The binder covers a target surface made mostly of loops, where exposed phenylalanine and tyrosine rings lie among charged and polar side chains. The target is a DUF4352 domain-containing protein from Arsenicicoccus, and the design is a helical minibinder of 94 residues. All structures here are predicted, and every outcome is computed from them rather than measured.

Target sequence: MIKYAKPLSLALFIPLIAACGSLGGTSGSMKTVTASPAPATVTVTATVTAGGAPTGEPTSTPTAAQAEAPDDPGDGHGMKMGTAFPFNNTSRLDSSETGQGTVTVIAVKDRDRCADSYCSVESGKRLFSIQVKYTGTKGEVPYNPFNWSLVDSEGQQYNEGFFQDVAMGPKLNSGDLGAGRTVKGVVSYEVPKAAKIVSVDFSNIGDWKVE

Starting binder: RRRRRRRRRKRKQIDNLNKRKNKARNKFAKILKKYGKGDDIVISDDDDDFLAQMEAALSKAPKNSKDGKNLRKMIEALMEKFKEIQHYIKQLLQ

The two are predicted to dock like this:
Amino acid sequence: MIKYAKPLSLALFIPLIAACGSLGGTSGSMKTVTASPAPATVTVTATVTAGGAPTGEPTSTPTAAQAEAPDDPGDGHGMKMGTAFPFNNTSRLDSSETGQGTVTVIAVKDRDRCADSYCSVESGKRLFSIQVKYTGTKGEVPYNPFNWSLVDSEGQQYNEGFFQDVAMGPKLNSGDLGAGRTVKGVVSYEVPKAAKIVSVDFSNIGDWKVE
Amino acid sequence: RRRRRRRRRKRKQIDNLNKRKNKARNKFAKILKKYGKGDDIVISDDDDDFLAQMEAALSKAPKNSKDGKNLRKMIEALMEKFKEIQHYIKQLLQ
Repeated sequence: MIKYAKPLSLALFIPLIAACGSLGGTSGSMKTVTASPAPATVTVTATVTAGGAPTGEPTSTPTAAQAEAPDDPGDGHGMKMGTAFPFNNTSRLDSSETGQGTVTVIAVKDRDRCADSYCSVESGKRLFSIQVKYTGTKGEVPYNPFNWSLVDSEGQQYNEGFFQDVAMGPKLNSGDLGAGRTVKGVVSYEVPKAAKIVSVDFSNIGDWKVE
Repeated sequence: RRRRRRRRRKRKQIDNLNKRKNKARNKFAKILKKYGKGDDIVISDDDDDFLAQMEAALSKAPKNSKDGKNLRKMIEALMEKFKEIQHYIKQLLQ
């Protein structure tokens, strides 16, 4: 059954054209609403009490051995790769209900060229790709590739290119994500070969360091 | 107050997406030039006409040559991305 089955689901409108292959990849669930989440919602950490002894030094070791505490997103800037960043969004103009979820940059891949012979990266450029994950926790959370950008060491920002790194995984489509669900996808960028990519930006409200 | 701030953010997003559509036009021109197909075509600034131009180029691309297959796949990828951008703009305007 198609969650994007509403007649205007973006990814479903394009699958026939995606017969070109790599950019048409497997579509995730989607309905789309864009908004910059408010940074103020970041302070709520879903702290696991079982493993998360508060700062108390050990008089007795909690039994939650082996559980690593999730990395703290802080104010959402300079996050370590893999850090989940909470955000709020609303899918409707008239609704007071706000969709809630997290976004995470899972991985990056910096390639000199595409994995596919038809993917034409411009002369003097390379393909830099990110894999991101959305998790919905309340309401509907919109997702799309257009909220993601790269920043280089000179402060130059790069938006998604038109070709996909198919070897890294399926592309990130657009849609809406219900509570309790997850979507992952790849966003690919053409960047100058000389550019040093230092961060991945989400909607100007959160960014992850590139090592 | 909140509605004005949200409308302003949406407007900036739509402006950025319109710039992305123009980059798609530039990319299409470069693709056609790469395959020797760009001499006669003035890329339209109308979205529907531009899509029709890409569809026409797609249908003319040879199906059985390496260059034709690559040209077809590049145009298909560009058309898909352009339509994704259009759809997202429409959702922002709802």

The binder engages through helices 1 and 3. Its Leu17, Ile85 and Tyr88 gather around target Phe146, Ala24 and Leu78 meet target Phe162, and Met74 reaches target Tyr118 and Phe163. Each candidate makes substitutions in the baseline, the best binder so far, which is initially the starting design.

## Candidate 1: p.Arg3Asn and p.Gln91Asn

Arg3 in helix 1 only grazes target Leu93, and Gln91 in helix 3 has no consistent partner on the target. Replacing both with asparagine is predicted to be harmless, but brings no gain and is not retained. Neither asparagine holds a contact, which suggests that these positions contribute little, although the binder shifts and its Ile31 meets target Phe163.

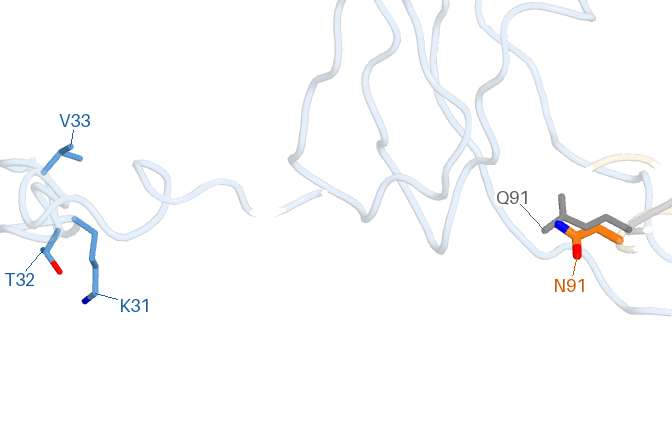
The p.Gln91Asn site is shown with the old side chain in gray, the new one in orange, and target Lys31, Thr32 and Val33 in blue. The close-ups each come from a single predicted structure, whose polar contacts are dashed; some don't hold up in repeat predictions, and the text doesn't count them.

## Candidate 2: p.Glu76Ile

Isoleucine replaces Glu76, a helix 3 residue without a lasting target contact. The modelled interface is about as good as before, and the baseline stands. Ile76 also finds no partner, so its hydrophobic surface probably goes unused.

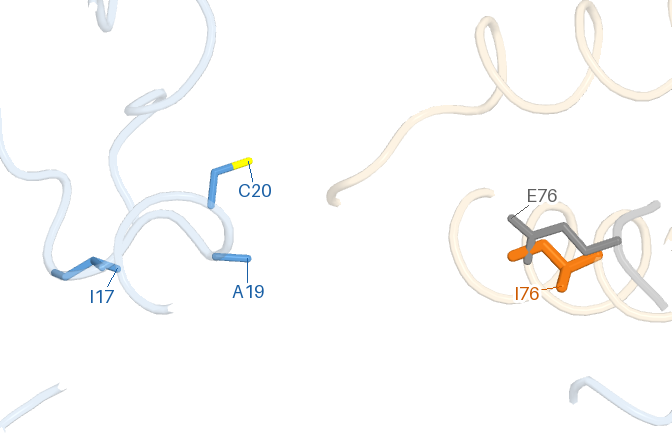
The substitution p.Glu76Ile appears with target Ile17, Ala19 and Cys20.

## Candidate 3: p.Leu17Glu and p.Glu80Gln

Leu17 in helix 1 rests against target Phe146, while Glu80 in helix 3 forms a salt bridge with target Lys171. With both substituted, the modelled interface deteriorates sharply, and the pair is discarded.

Glu17 scarcely reaches the ring, Gln80 only brushes target Asn173, and binder Asn70 and Met74 leave target Tyr118. A charge beside a hydrophobic ring and a broken ion pair could each be costly, but their effects cannot be separated here.

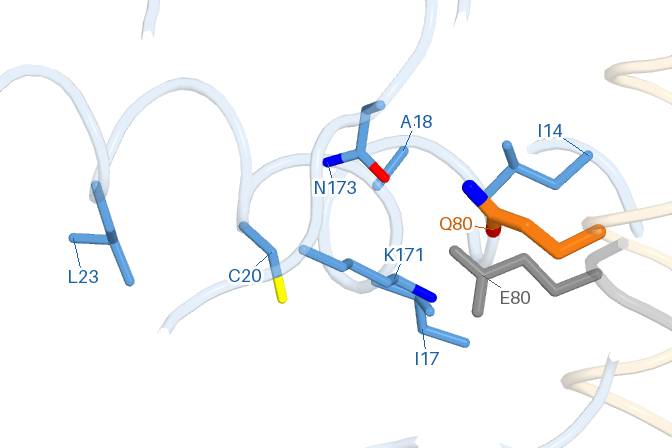
The p.Glu80Gln site is drawn with target residues including Lys171 and Asn173.

## Candidate 4: p.Lys73Ser and p.Leu78Phe

In helix 3, Lys73 lies against target Tyr118 and Leu78 against target Phe162. Shortening the first while enlarging the second is predicted to be harmful, so neither change is kept. The binder takes a different pose, with Phe78 still on target Phe162 and Ser73 just skimming target Gln164. Lost tyrosine packing, added bulk or both may be responsible.

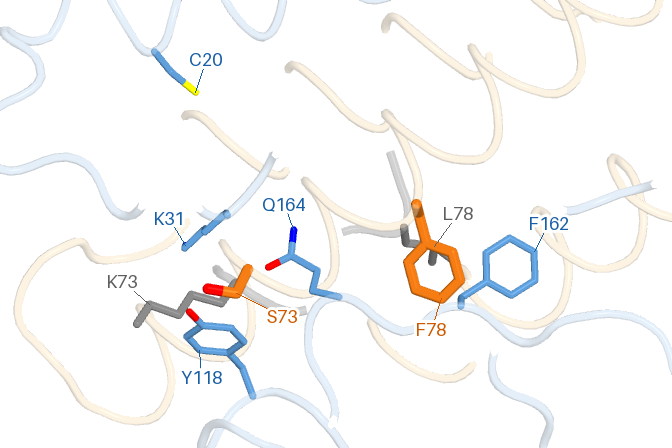
The substitutions p.Lys73Ser and p.Leu78Phe appear with target residues including Tyr118, Phe162 and Gln164.

## Candidate 5: p.Leu92Ser

Leu92, near the end of helix 3, makes no persistent target contact. The modelled interface deteriorates when it becomes serine, and leucine stays. Ser92 lightly touches target Ser91 and Leu93, while binder Glu84 trades its salt bridge with target Lys171 for hydrogen bonds to target Ser174. The cost may be indirect, since serine supports a helix less well than leucine.

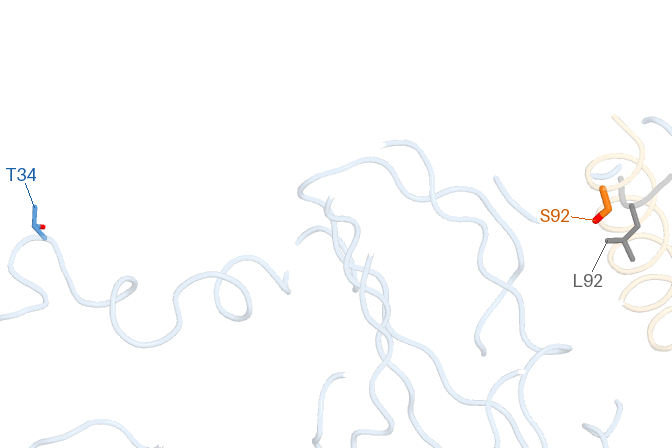
Target Thr34 is shown alongside p.Leu92Ser.

## Candidate 6: p.Lys81Met

Lys81 in helix 3 contacts target Phe146 and Phe162, with its positive charge close to that of target Lys171. Methionine here is predicted to be helpful, and this candidate becomes the baseline.

Met81 keeps both aromatic contacts and adds target Glu160. Its flexible, uncharged side chain probably preserves the packing while relieving repulsion. As the binder shifts, its Glu84 gains a hydrogen bond to target Ser174 and loses the salt bridge with target Lys171.

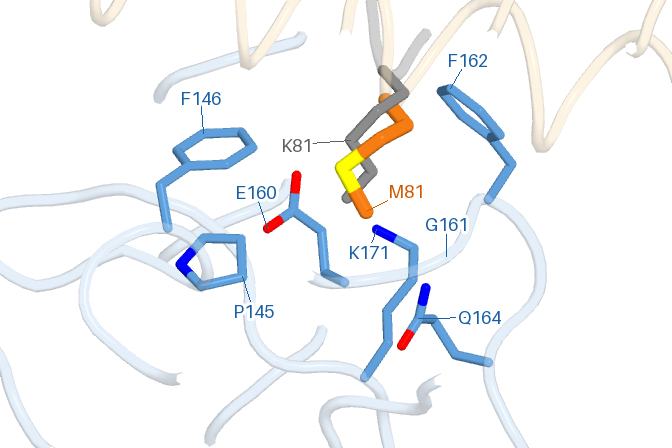
The p.Lys81Met site is shown among target residues including Phe146, Glu160, Phe162 and Lys171.

## Candidate 7: p.Asn70Asp and p.Ile85Leu

Both positions belong to helix 3, where Asn70 touches target Tyr118 and Ile85 touches target Phe146. The modelled interface improves, and both substitutions enter the baseline.

Asp70 keeps the tyrosine contact and adds a hydrogen bond to target Ser117, while Leu85 stays on the phenylalanine. Elsewhere, binder Lys27 pairs with target Glu122, and Met81 leaves target Glu160. Either the new polar contacts or a better fit of leucine against the ring could explain the gain.

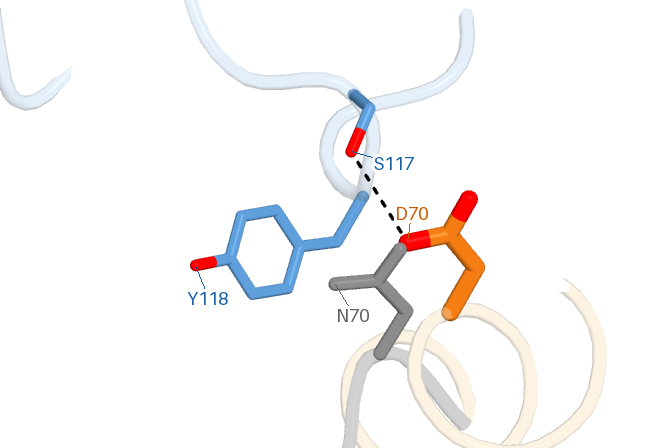
Target Ser117 and Tyr118 are drawn with p.Asn70Asp.

## Candidate 8: p.Asp70Asn

Asp70, which contacts target Ser117 and Tyr118, reverts to asparagine while Leu85 remains. The reversal is predicted to be harmless, though the baseline keeps aspartate. Asn70 retains only the tyrosine contact. The hydrogen bond therefore seems dispensable, pointing to p.Ile85Leu as the likelier source of the preceding gain.

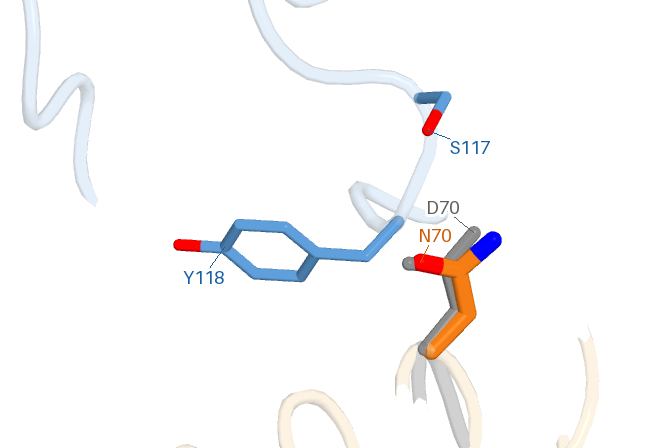
The substitution p.Asp70Asn appears with target Ser117 and Tyr118, the old binder overlaid on the new pose.

## Candidate 9: p.Glu84Tyr

Glu84 in helix 3 lies against target Phe146 and hydrogen-bonds to target Ser174. Tyrosine in its place is predicted to be harmful and is not adopted. Tyr84 contacts target Phe146, Asn173 and Ser174 but lacks the hydrogen bond. Aromatic packing apparently cannot replace a carboxylate at this polar edge.

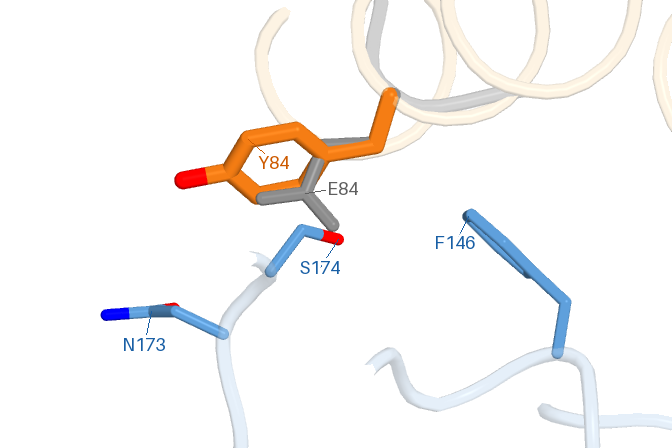
With the old binder superposed on the new pose, p.Glu84Tyr is shown beside target Phe146, Asn173 and Ser174.

## Candidate 10: p.Asn16Glu

Asn16 in helix 1 makes only a glancing contact with target Asn159. With glutamate, the modelled interface deteriorates, so asparagine remains. Glu16 makes the same faint contact, leaving the loss unexplained by the contacts.

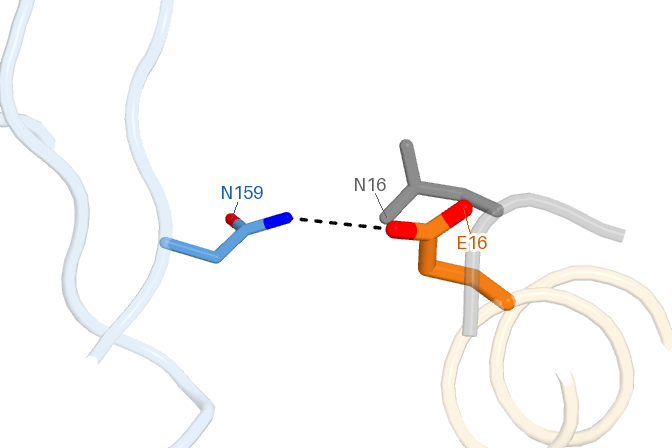
The p.Asn16Glu site is drawn with target Asn159.

## Candidate 11: p.Lys66Tyr

Lys66 in helix 3 donates a hydrogen bond to target Ser117. Exchanging it for tyrosine is predicted to be harmless, without displacing the baseline. Tyr66 has no regular target partner, again suggesting that bonding to this serine matters little.

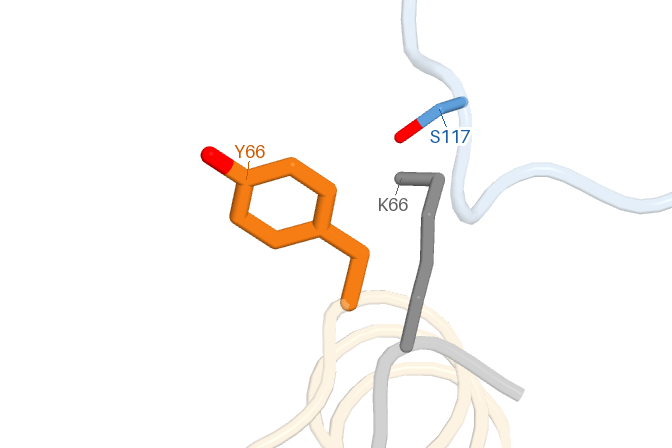
Target Ser117 accompanies p.Lys66Tyr in this view.

## Candidate 12: p.Glu84Asn

Glu84, still contacting target Phe146 and Ser174, becomes the shorter, neutral asparagine. The modelled interface deteriorates severely, and glutamate is retained.

The binder adopts a different pose, in which Asn84 touches target Phe146 and hydrogen-bonds to target Asn173 and Ser174. New hydrogen bonds thus need not mean a better interface. Both replacements at this position remove a negative charge and alter the reach, so either property may matter.

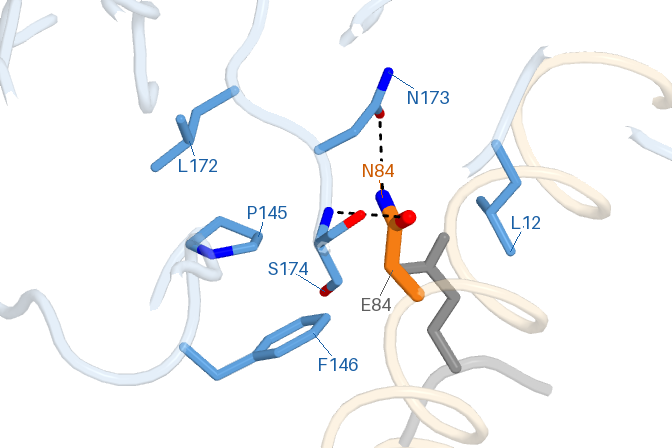
The substitution p.Glu84Asn is shown with target residues including Phe146, Asn173 and Ser174.

## Candidate 13: p.Lys66Glu

This substitution reverses the charge of Lys66, a hydrogen-bond partner of target Ser117. The modelled interface holds roughly level, and the baseline keeps lysine. Like tyrosine, glutamate loses the contact at no evident cost, which implies a tolerant position.

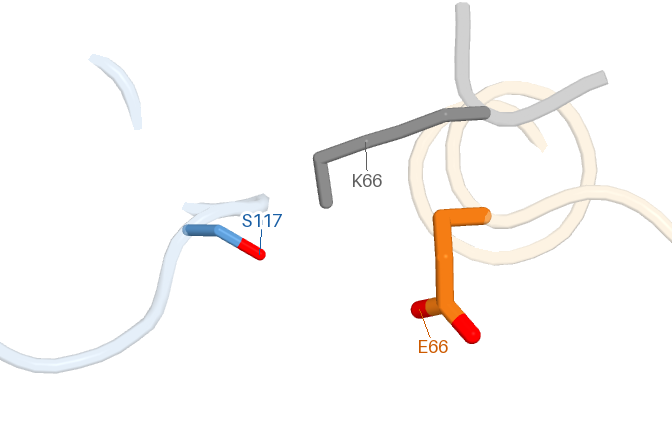
The p.Lys66Glu site appears with target Ser117.

## Candidate 14: p.Arg20Lys and p.Lys30His

In helix 1, Arg20 hydrogen-bonds to the backbone of target Phe146, lies against target Asn159 and forms a salt bridge with target Glu160. Binder Lys30 pairs with target Glu122. Together the substitutions are predicted to be very harmful, and both are dropped.

Lys20 keeps the salt bridge and touches target Phe162, but bonds to the backbone of target Glu160 instead. His30 merely grazes target Ser120, and neither it nor binder Lys27 pairs with target Glu122. The loss may reflect arginine's broader hydrogen-bonding reach, the missing ion pairs, or both. New contacts from binder Lys10 and Tyr88 do not compensate.

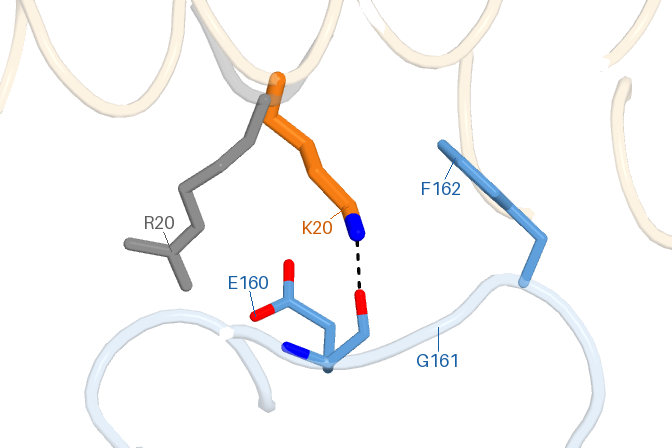
Target Glu160, Gly161 and Phe162 are shown with p.Arg20Lys, the old binder overlaid on the new pose.

## Candidate 15: p.Lys21Leu

Lys21 in helix 1 has no stable contact with the target. Leucine is predicted to be helpful here and joins the baseline.

Leu21 itself only brushes target Phe162, but the binder resettles. Its Met74 gains target Cys119, Glu80 lies against target Lys171, and Met81 regains target Glu160, while its Lys23 and Lys27 leave target Phe162. The benefit probably comes from this wider adjustment.

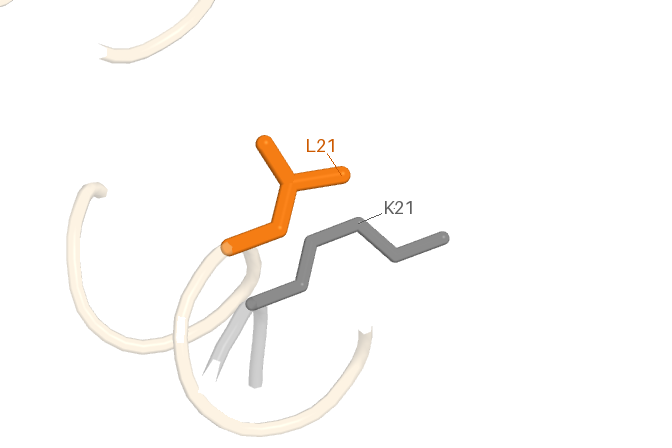
The substitution p.Lys21Leu is shown with no target residue near enough to draw.

## What the predictions favor

The best design carries p.Lys21Leu, p.Asn70Asp, p.Lys81Met and p.Ile85Leu. Its modelled interface improves greatly on the starting one and is predicted with confidence.

Final binder: RRRRRRRRRKRKQIDNLNKRLNKARNKFAKILKKYGKGDDIVISDDDDDFLAQMEAALSKAPKNSKDGKDLRKMIEALMEMFKELQHYIKQLLQ

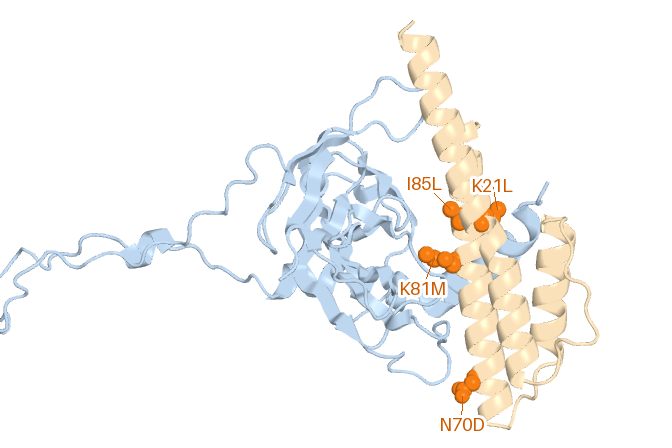
The final complex shows the target in pale blue, the binder in pale orange, and side chains differing from the start as orange spheres.

The predictions favor a hydrophobic face over the target's aromatic loops. Binder Met81, Leu85 and Tyr88 cover target Phe146; Ala24, Leu78 and Met81 meet target Phe162; and Ile31, Met74 and Ala77 meet target Phe163. Binder Lys73 and Met74 also cover target Tyr118. Support is clearest for methionine at 81 and leucine at 21, followed by leucine at 85, whereas several of the other positions are untested.

Around this face, the models favor complementary charges: binder Arg20 with target Glu160, Lys27 with target Glu190, Lys30 with target Glu122, and Glu80 and Glu84 with target Lys171. Of these, only Glu84, which also bonds to target Ser174, is tested alone. Binder positions 3, 66, 70, 76 and 91 tolerate the substitutions tried.

The predictions disfavor lysine at binder position 81, tyrosine or asparagine at 84, glutamate at 16 and serine at 92. They also argue against the paired changes at 17 and 80, 73 and 78, and 20 and 30, each of which gives up aromatic packing, salt bridges or both.